# Nanobody variants against a plasmid stabilization system protein

Our target is a plasmid stabilization system protein from Planctomycetia.

Target sequence: MPRSPRFHPLFTVDVLQSADWYESKAVGLGVGFTHEVETGIEALLSDPERRSNFHYGFRYWPIQRFPHLILYDVTPSEVLLFGVMHPSQEPSQWIARLG

Starting nanobody, numbered sequentially along the chain: EVQLVESGGGLVQPGGSLTLSCAASGSISIFDIMAWYRQAPGKKRELVAGISEDGQTFYMDSVKGRFTISRDNAKNSVYLQMNSLRAEDTAVYYCAAHRPSGARLTSYWGQGTLVTVSS

In silico complex, binder last:
Amino acid sequence: MPRSPRFHPLFTVDVLQSADWYESKAVGLGVGFTHEVETGIEALLSDPERRSNFHYGFRYWPIQRFPHLILYDVTPSEVLLFGVMHPSQEPSQWIARLG
Amino acid sequence: EVQLVESGGGLVQPGGSLTLSCAASGSISIFDIMAWYRQAPGKKRELVAGISEDGQTFYMDSVKGRFTISRDNAKNSVYLQMNSLRAEDTAVYYCAAHRPSGARLTSYWGQGTLVTVSS
Repeated sequence: MPRSPRFHPLFTVDVLQSADWYESKAVGLGVGFTHEVETGIEALLSDPERRSNFHYGFRYWPIQRFPHLILYDVTPSEVLLFGVMHPSQEPSQWIARLG
Repeated sequence: EVQLVESGGGLVQPGGSLTLSCAASGSISIFDIMAWYRQAPGKKRELVAGISEDGQTFYMDSVKGRFTISRDNAKNSVYLQMNSLRAEDTAVYYCAAHRPSGARLTSYWGQGTLVTVSS
């Protein structure tokens, strides 16, 4: 059975803030960022256990064209999508989302 | 389908206050990120403020302390209280709803309401 995605409330905030920043640098770049996040989510939902790395308690899925990582984990029934992080950022705010 | 209708725009003096409202209608309630954007003439539309379904807020730096976003889920409405208004706040303000569904982030946009800050 495919696992259902469940989004942390701040996941979309991460996307919107980064997309807005990229769009300020070039027209269309923020739209491109959002598209690559969507493509990354599609890929990870199709094979969510492919990435077994659990650094700081997360699994990490790199997105195309941008340095960002989708932070997620799995349960038997769900894929838990915690956020989108630039690898140069301090992970503490994302670790707090694990509860 | 979600429809968003902004209201509350108008002409206001510098230092004044204005409250924008956004009513969401359609097939589902607003459980996603609701946000306000603005676009000044000749500029790119920029994210001003947002609020998550659980009430967590975020703001662009230039409006922190002056603007407050809030939501009323019973009325399917989101509000932007704008205080200490400045000429550079002059823009068309757009309400937006951002909804994750599967792998997609779907966005819905209002028509916009004009805020003019001038003497």

Every structure and outcome here is a computed prediction, untested by experiment.

## S to K at position 52

If we mutate S to K at binder position 52, predicted binding drops sharply against the template, our best design so far. In CDR2, S52 only grazes target P9, yet the lysine variant has no reliable pose. A charge may be unwelcome beside that nonpolar ring. We keep serine.

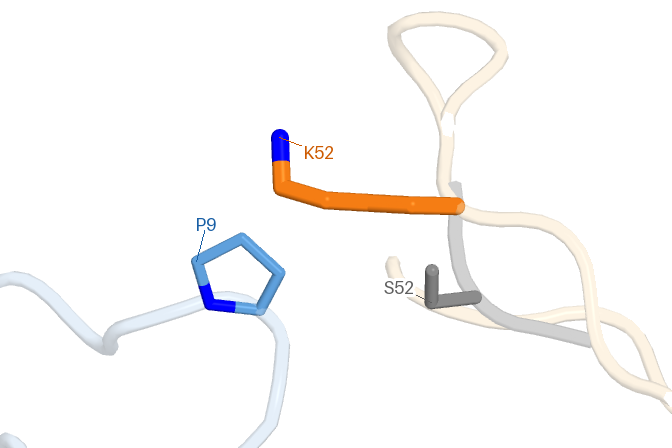
S to K at position 52 beside target P9, with the old side chain gray, the new one orange and target residues blue. The close-ups each come from a single predicted structure, whose polar contacts are dashed; the text goes by what most predictions agree on, which may be fewer bonds.

## A to K at position 103

For A to K at position 103, predicted affinity falls far below the template's. This CDR3 alanine rests against target I41 and E42. Lysine might seem a partner for the glutamate, but no convincing complex forms, perhaps because its charge also comes near the isoleucine. Alanine stays.

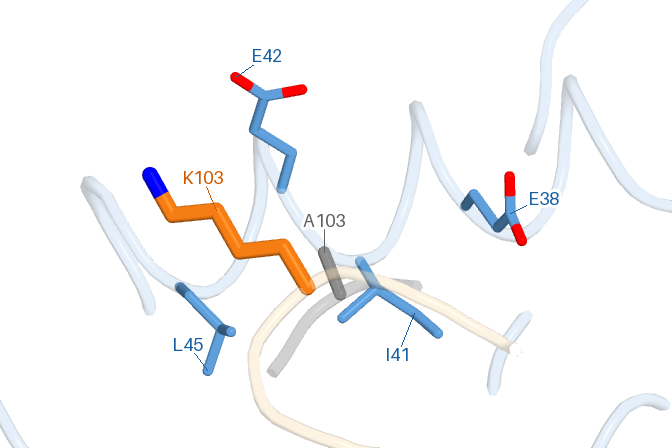
A to K at position 103, with target E38, I41, E42 and L45.

## A to H at position 103

A to H at position 103 yields a binder predicted to be about equivalent to the template. Histidine keeps the contacts with target I41 and E42, and binder R104 now leans against target E38. There seems to be room for a ring, but without a gain the template stands.

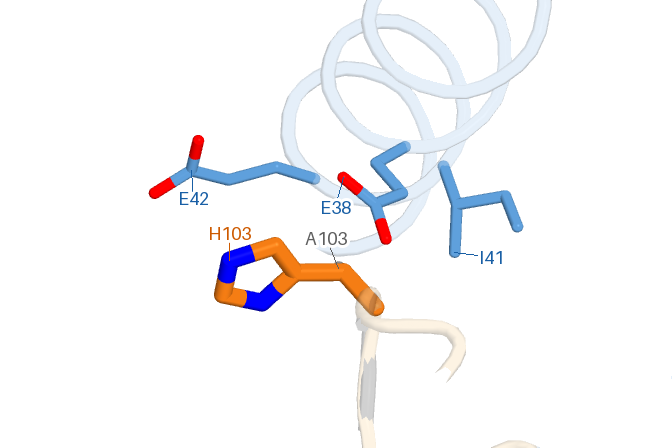
A to H at position 103, with target E38, I41 and E42.

## L to S at position 105

With L to S at position 105, modelled binding is much weaker. The CDR3 leucine touches target V15, while its backbone hydrogen-bonds to target E38. Serine leaves the pose uncertain. It has the same backbone groups, so the likely loss is hydrophobic contact, and we retain leucine.

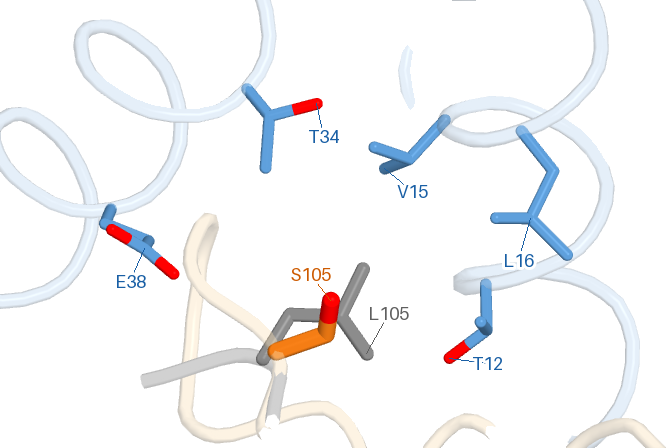
L to S at position 105, overlaid on the template's pose, near target V15, T34 and E38.

## I to Y at position 33, S to L at position 52

Here is the prediction for I to Y at position 33 with S to L at position 52: binding is down. In CDR1, I33 spans target T12, V13 and L16, whereas tyrosine reaches only V13. L52, like serine, just brushes target P9. Binder L47 loses target L16 and D20, though contacts appear elsewhere. We cannot separate the mutations here, and the pair is dropped.

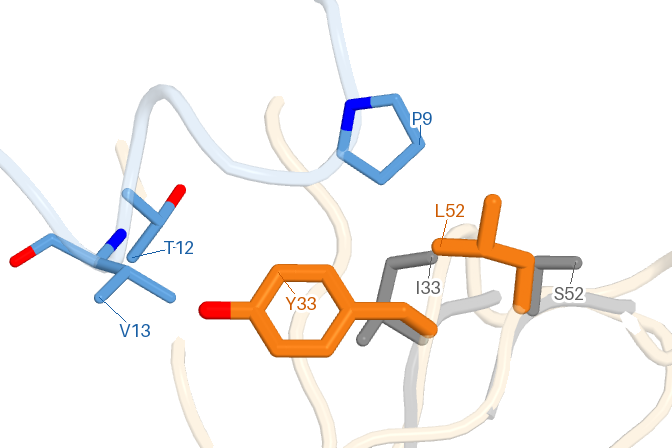
I to Y at position 33 and S to L at position 52, with target P9, T12 and V13 and the old binder overlaid on the new pose.

## F to R at position 58

Take F to R at position 58: expected affinity is far lower than the template's. This CDR2 ring lies against V13 and Q17 on a target helix. With arginine, the binder cannot be placed confidently, plausibly because a flexible, charged chain replaces a flat, nonpolar face. Phenylalanine stays.

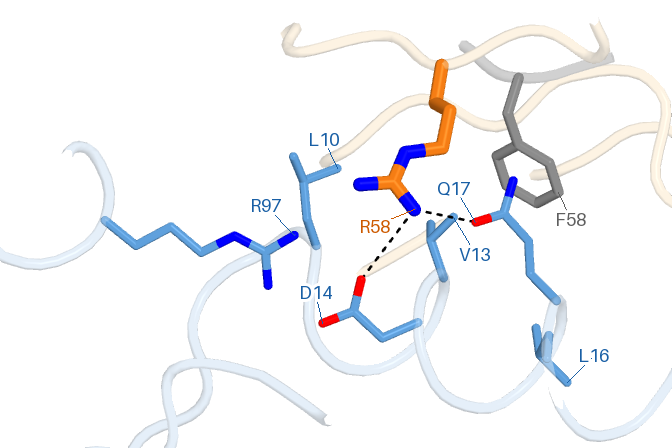
F to R at position 58, with target residues including V13 and Q17.

## P to L at position 100

If we mutate P to L at position 100, predicted binding goes up substantially. In CDR3, proline contacts only target F7, while leucine also reaches F11 and I41, apparently filling a hydrophobic patch more completely. Binder D32 gains contact with target T12, and binder L47 with target Q17. This variant becomes the template.

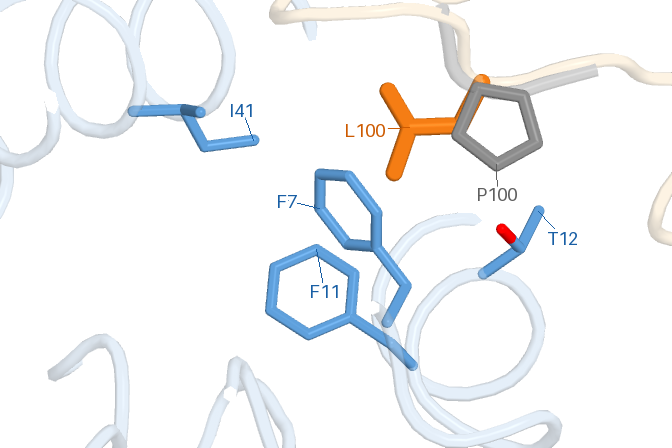
P to L at position 100, with target F7, F11, T12 and I41.

## R to T at position 104

For R to T at position 104, computed affinity falls steeply. This CDR3 arginine forms a salt bridge with target E38 in the starting design, but only skims it in the current template, as does threonine. The contacts don't explain the loss, though longer-range attraction to target E38 and E42 may matter. We keep arginine.

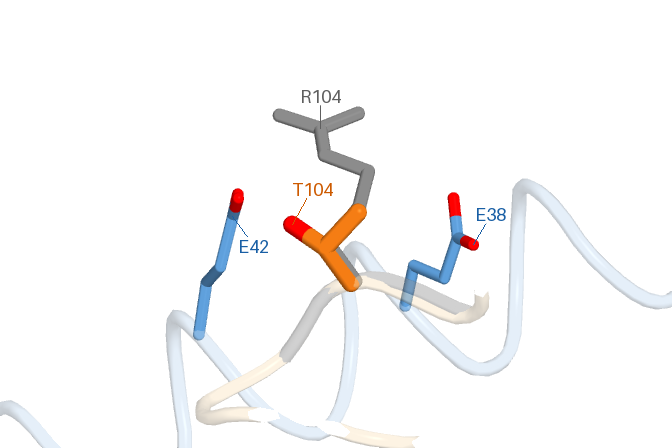
R to T at position 104, with target E38 and E42.

## F to M at position 58, R to T at position 104

F to M at position 58 with R to T at position 104 yields a much looser predicted binder, which we set aside. No dependable pose remains to show whether methionine covers target V13 and Q17. Since threonine is already costly alone, we learn little about methionine.

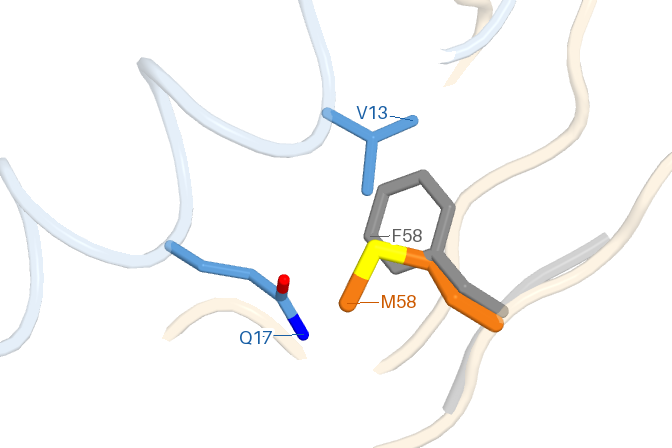
F to M at position 58, with target V13 and Q17.

## I to D at position 33

With I to D at position 33, predicted binding is far weaker than the template's, and the pose is unresolved. Isoleucine covers target T12, V13 and L16, a largely nonpolar surface where burying a carboxylate is probably expensive. Isoleucine stays.

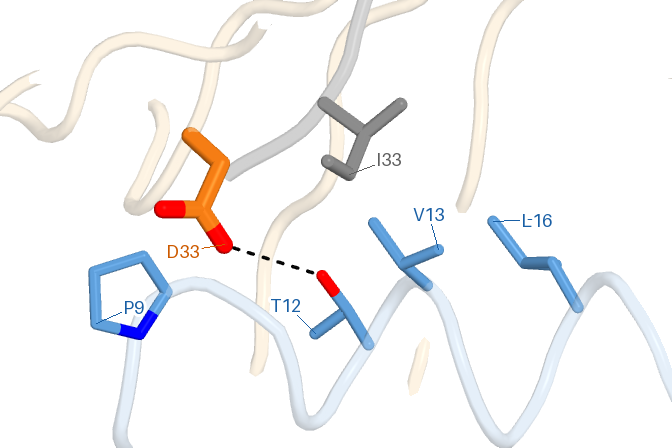
I to D at position 33, with target P9, T12, V13 and L16.

## Q to D at position 56, F to P at position 58

Take Q to D at position 56 with F to P at position 58: expected affinity is much lower, with no trustworthy pose. The original CDR2 residues cover target L10, V13 and Q17. Aspartate brings charge toward the leucine, while proline removes the aromatic ring and may distort the backbone. Either could be responsible, and we keep neither.

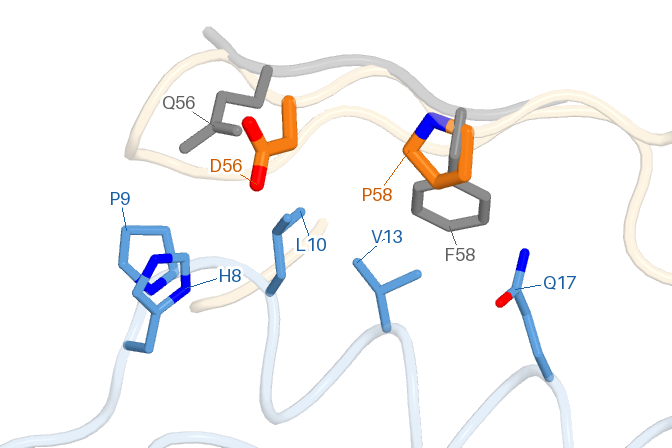
Q to D at position 56 and F to P at position 58, overlaid on the template's pose, near target L10, V13 and Q17.

## H to E at position 98

Here is the prediction for H to E at position 98: binding is down heavily. The CDR3 histidine sits against target L16, and glutamate gives no settled complex. An acid is presumably a poor neighbor for that leucine, so the template is unchanged.

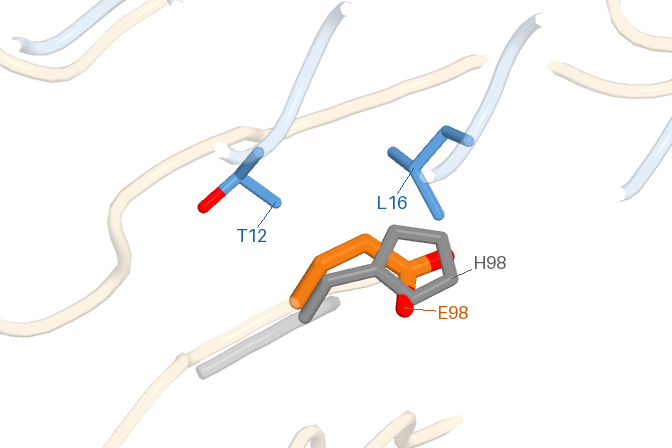
H to E at position 98, with target T12 and L16.

## F to Y at position 58

If we mutate F to Y at position 58, modelled binding goes down sharply. Tyrosine still contacts target V13 and Q17, and even hydrogen-bonds to Q17. But binder D32 loses its packing and hydrogen bond with target T12, and binder I33 loses target L16. Accommodating the hydroxyl may disturb CDR1. We retain phenylalanine.

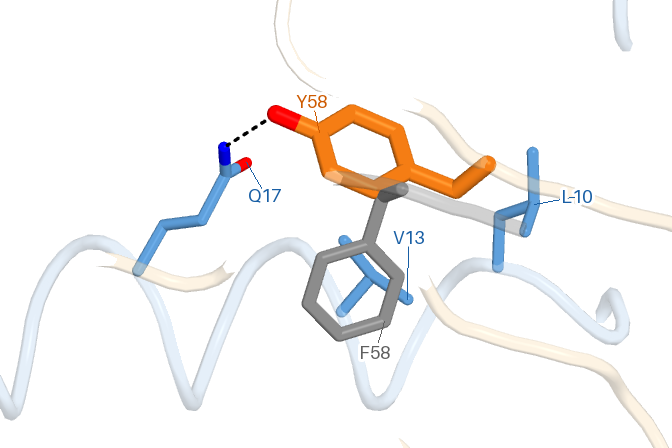
F to Y at position 58, with target L10, V13 and Q17.

## Q to R at position 56, L to Y at position 100

For Q to R at position 56 with L to Y at position 100, predicted affinity rises. Arginine rests on target L10, as glutamine does. Tyrosine keeps target F7, F11 and I41 and adds T12. Binder K44 trades contact with target S24 for a hydrogen bond to the backbone of target E23. The larger ring may help, but neither mutation is isolated. Both enter the template.

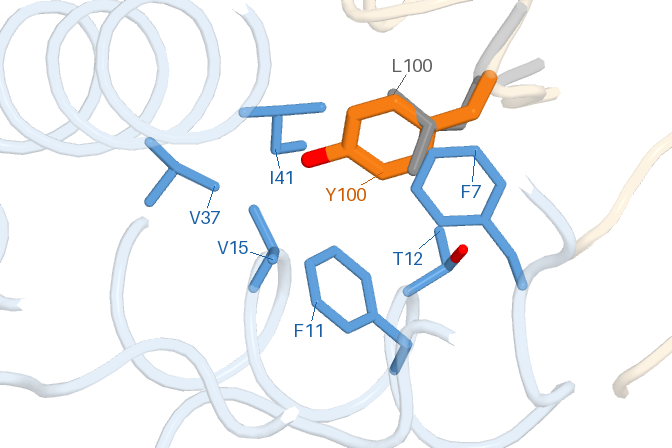
L to Y at position 100, with target F7, F11, T12, V15, V37 and I41.

## I to Y at position 33, R to E at position 56

I to Y at position 33 with R to E at position 56 yields a binder predicted to be far looser. Tyrosine meets target P9 instead of T12, V13 and L16, and glutamate has no lasting contact where arginine touches target L10. The binder shifts, making new framework contacts but separating its D32 from target T12. Either mutation could drive this, and neither is kept.

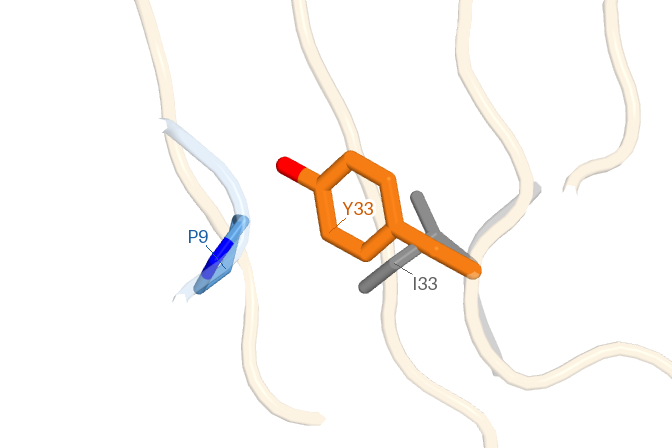
I to Y at position 33 beside target P9, with the old binder overlaid on the new pose.

## S to L at position 52

With S to L at position 52, predicted binding is stronger than the template's. Where serine hardly reaches target P9, leucine nestles against both P9 and V13, probably extending the hydrophobic interface. Binder Y100 also gains target V15, although the hydrogen bond from binder K44 goes. This suggests that Y33 is the liability in its earlier pairing with L52, though the templates differ. We carry leucine forward.

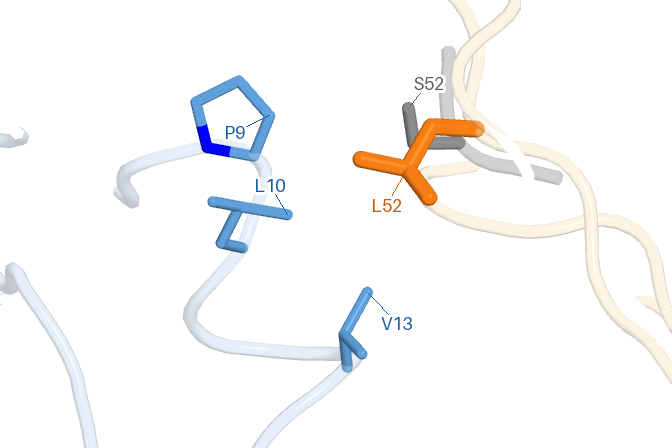
S to L at position 52, with target P9, L10 and V13.

## The design with L52, R56 and Y100

The best design overall carries S to L at position 52, Q to R at position 56 and P to Y at position 100. It has a confidently modelled interface and is predicted to bind far better than the start.

Final sequence: EVQLVESGGGLVQPGGSLTLSCAASGSISIFDIMAWYRQAPGKKRELVAGILEDGRTFYMDSVKGRFTISRDNAKNSVYLQMNSLRAEDTAVYYCAAHRYSGARLTSYWGQGTLVTVSS

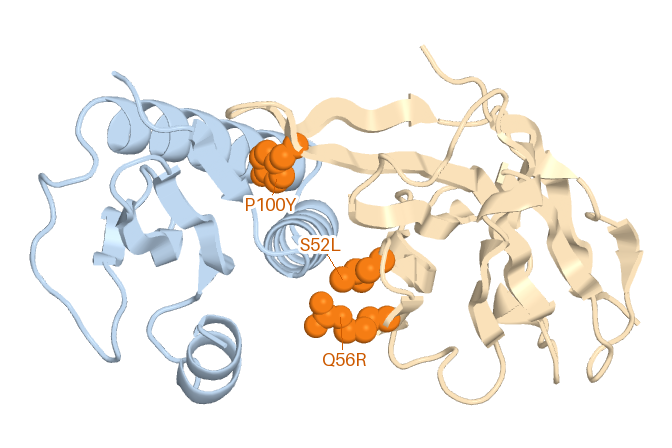
The whole final complex, with the target pale blue, the binder pale orange and side chains that differ from the start as orange spheres.

So what does this target want? The predictions favor broad cover of its nonpolar surface. At binder position 100, that means a large hydrophobic or aromatic side chain against target F7, F11 and I41. Around target V13, they favor binder I33, L52 and F58, with binder H98 and framework L47 against target L16.

They also favor keeping leucine at binder position 105, arginine at 104, and the hydrogen bond from binder D32 to target T12. Position 103 accepts alanine or histidine, and position 56 accepts glutamine or, alongside Y100, arginine.

The predictions disfavor lysine at 52 or 103, acids at 33 or 98, and arginine or even tyrosine at 58. Tyrosine at 33, acids at 56, and proline or methionine at 58 fare poorly too, though we see them only in pairs. Overall, the predictions favor well-fitted nonpolar contact, with new charges kept off the hydrophobic center of the interface.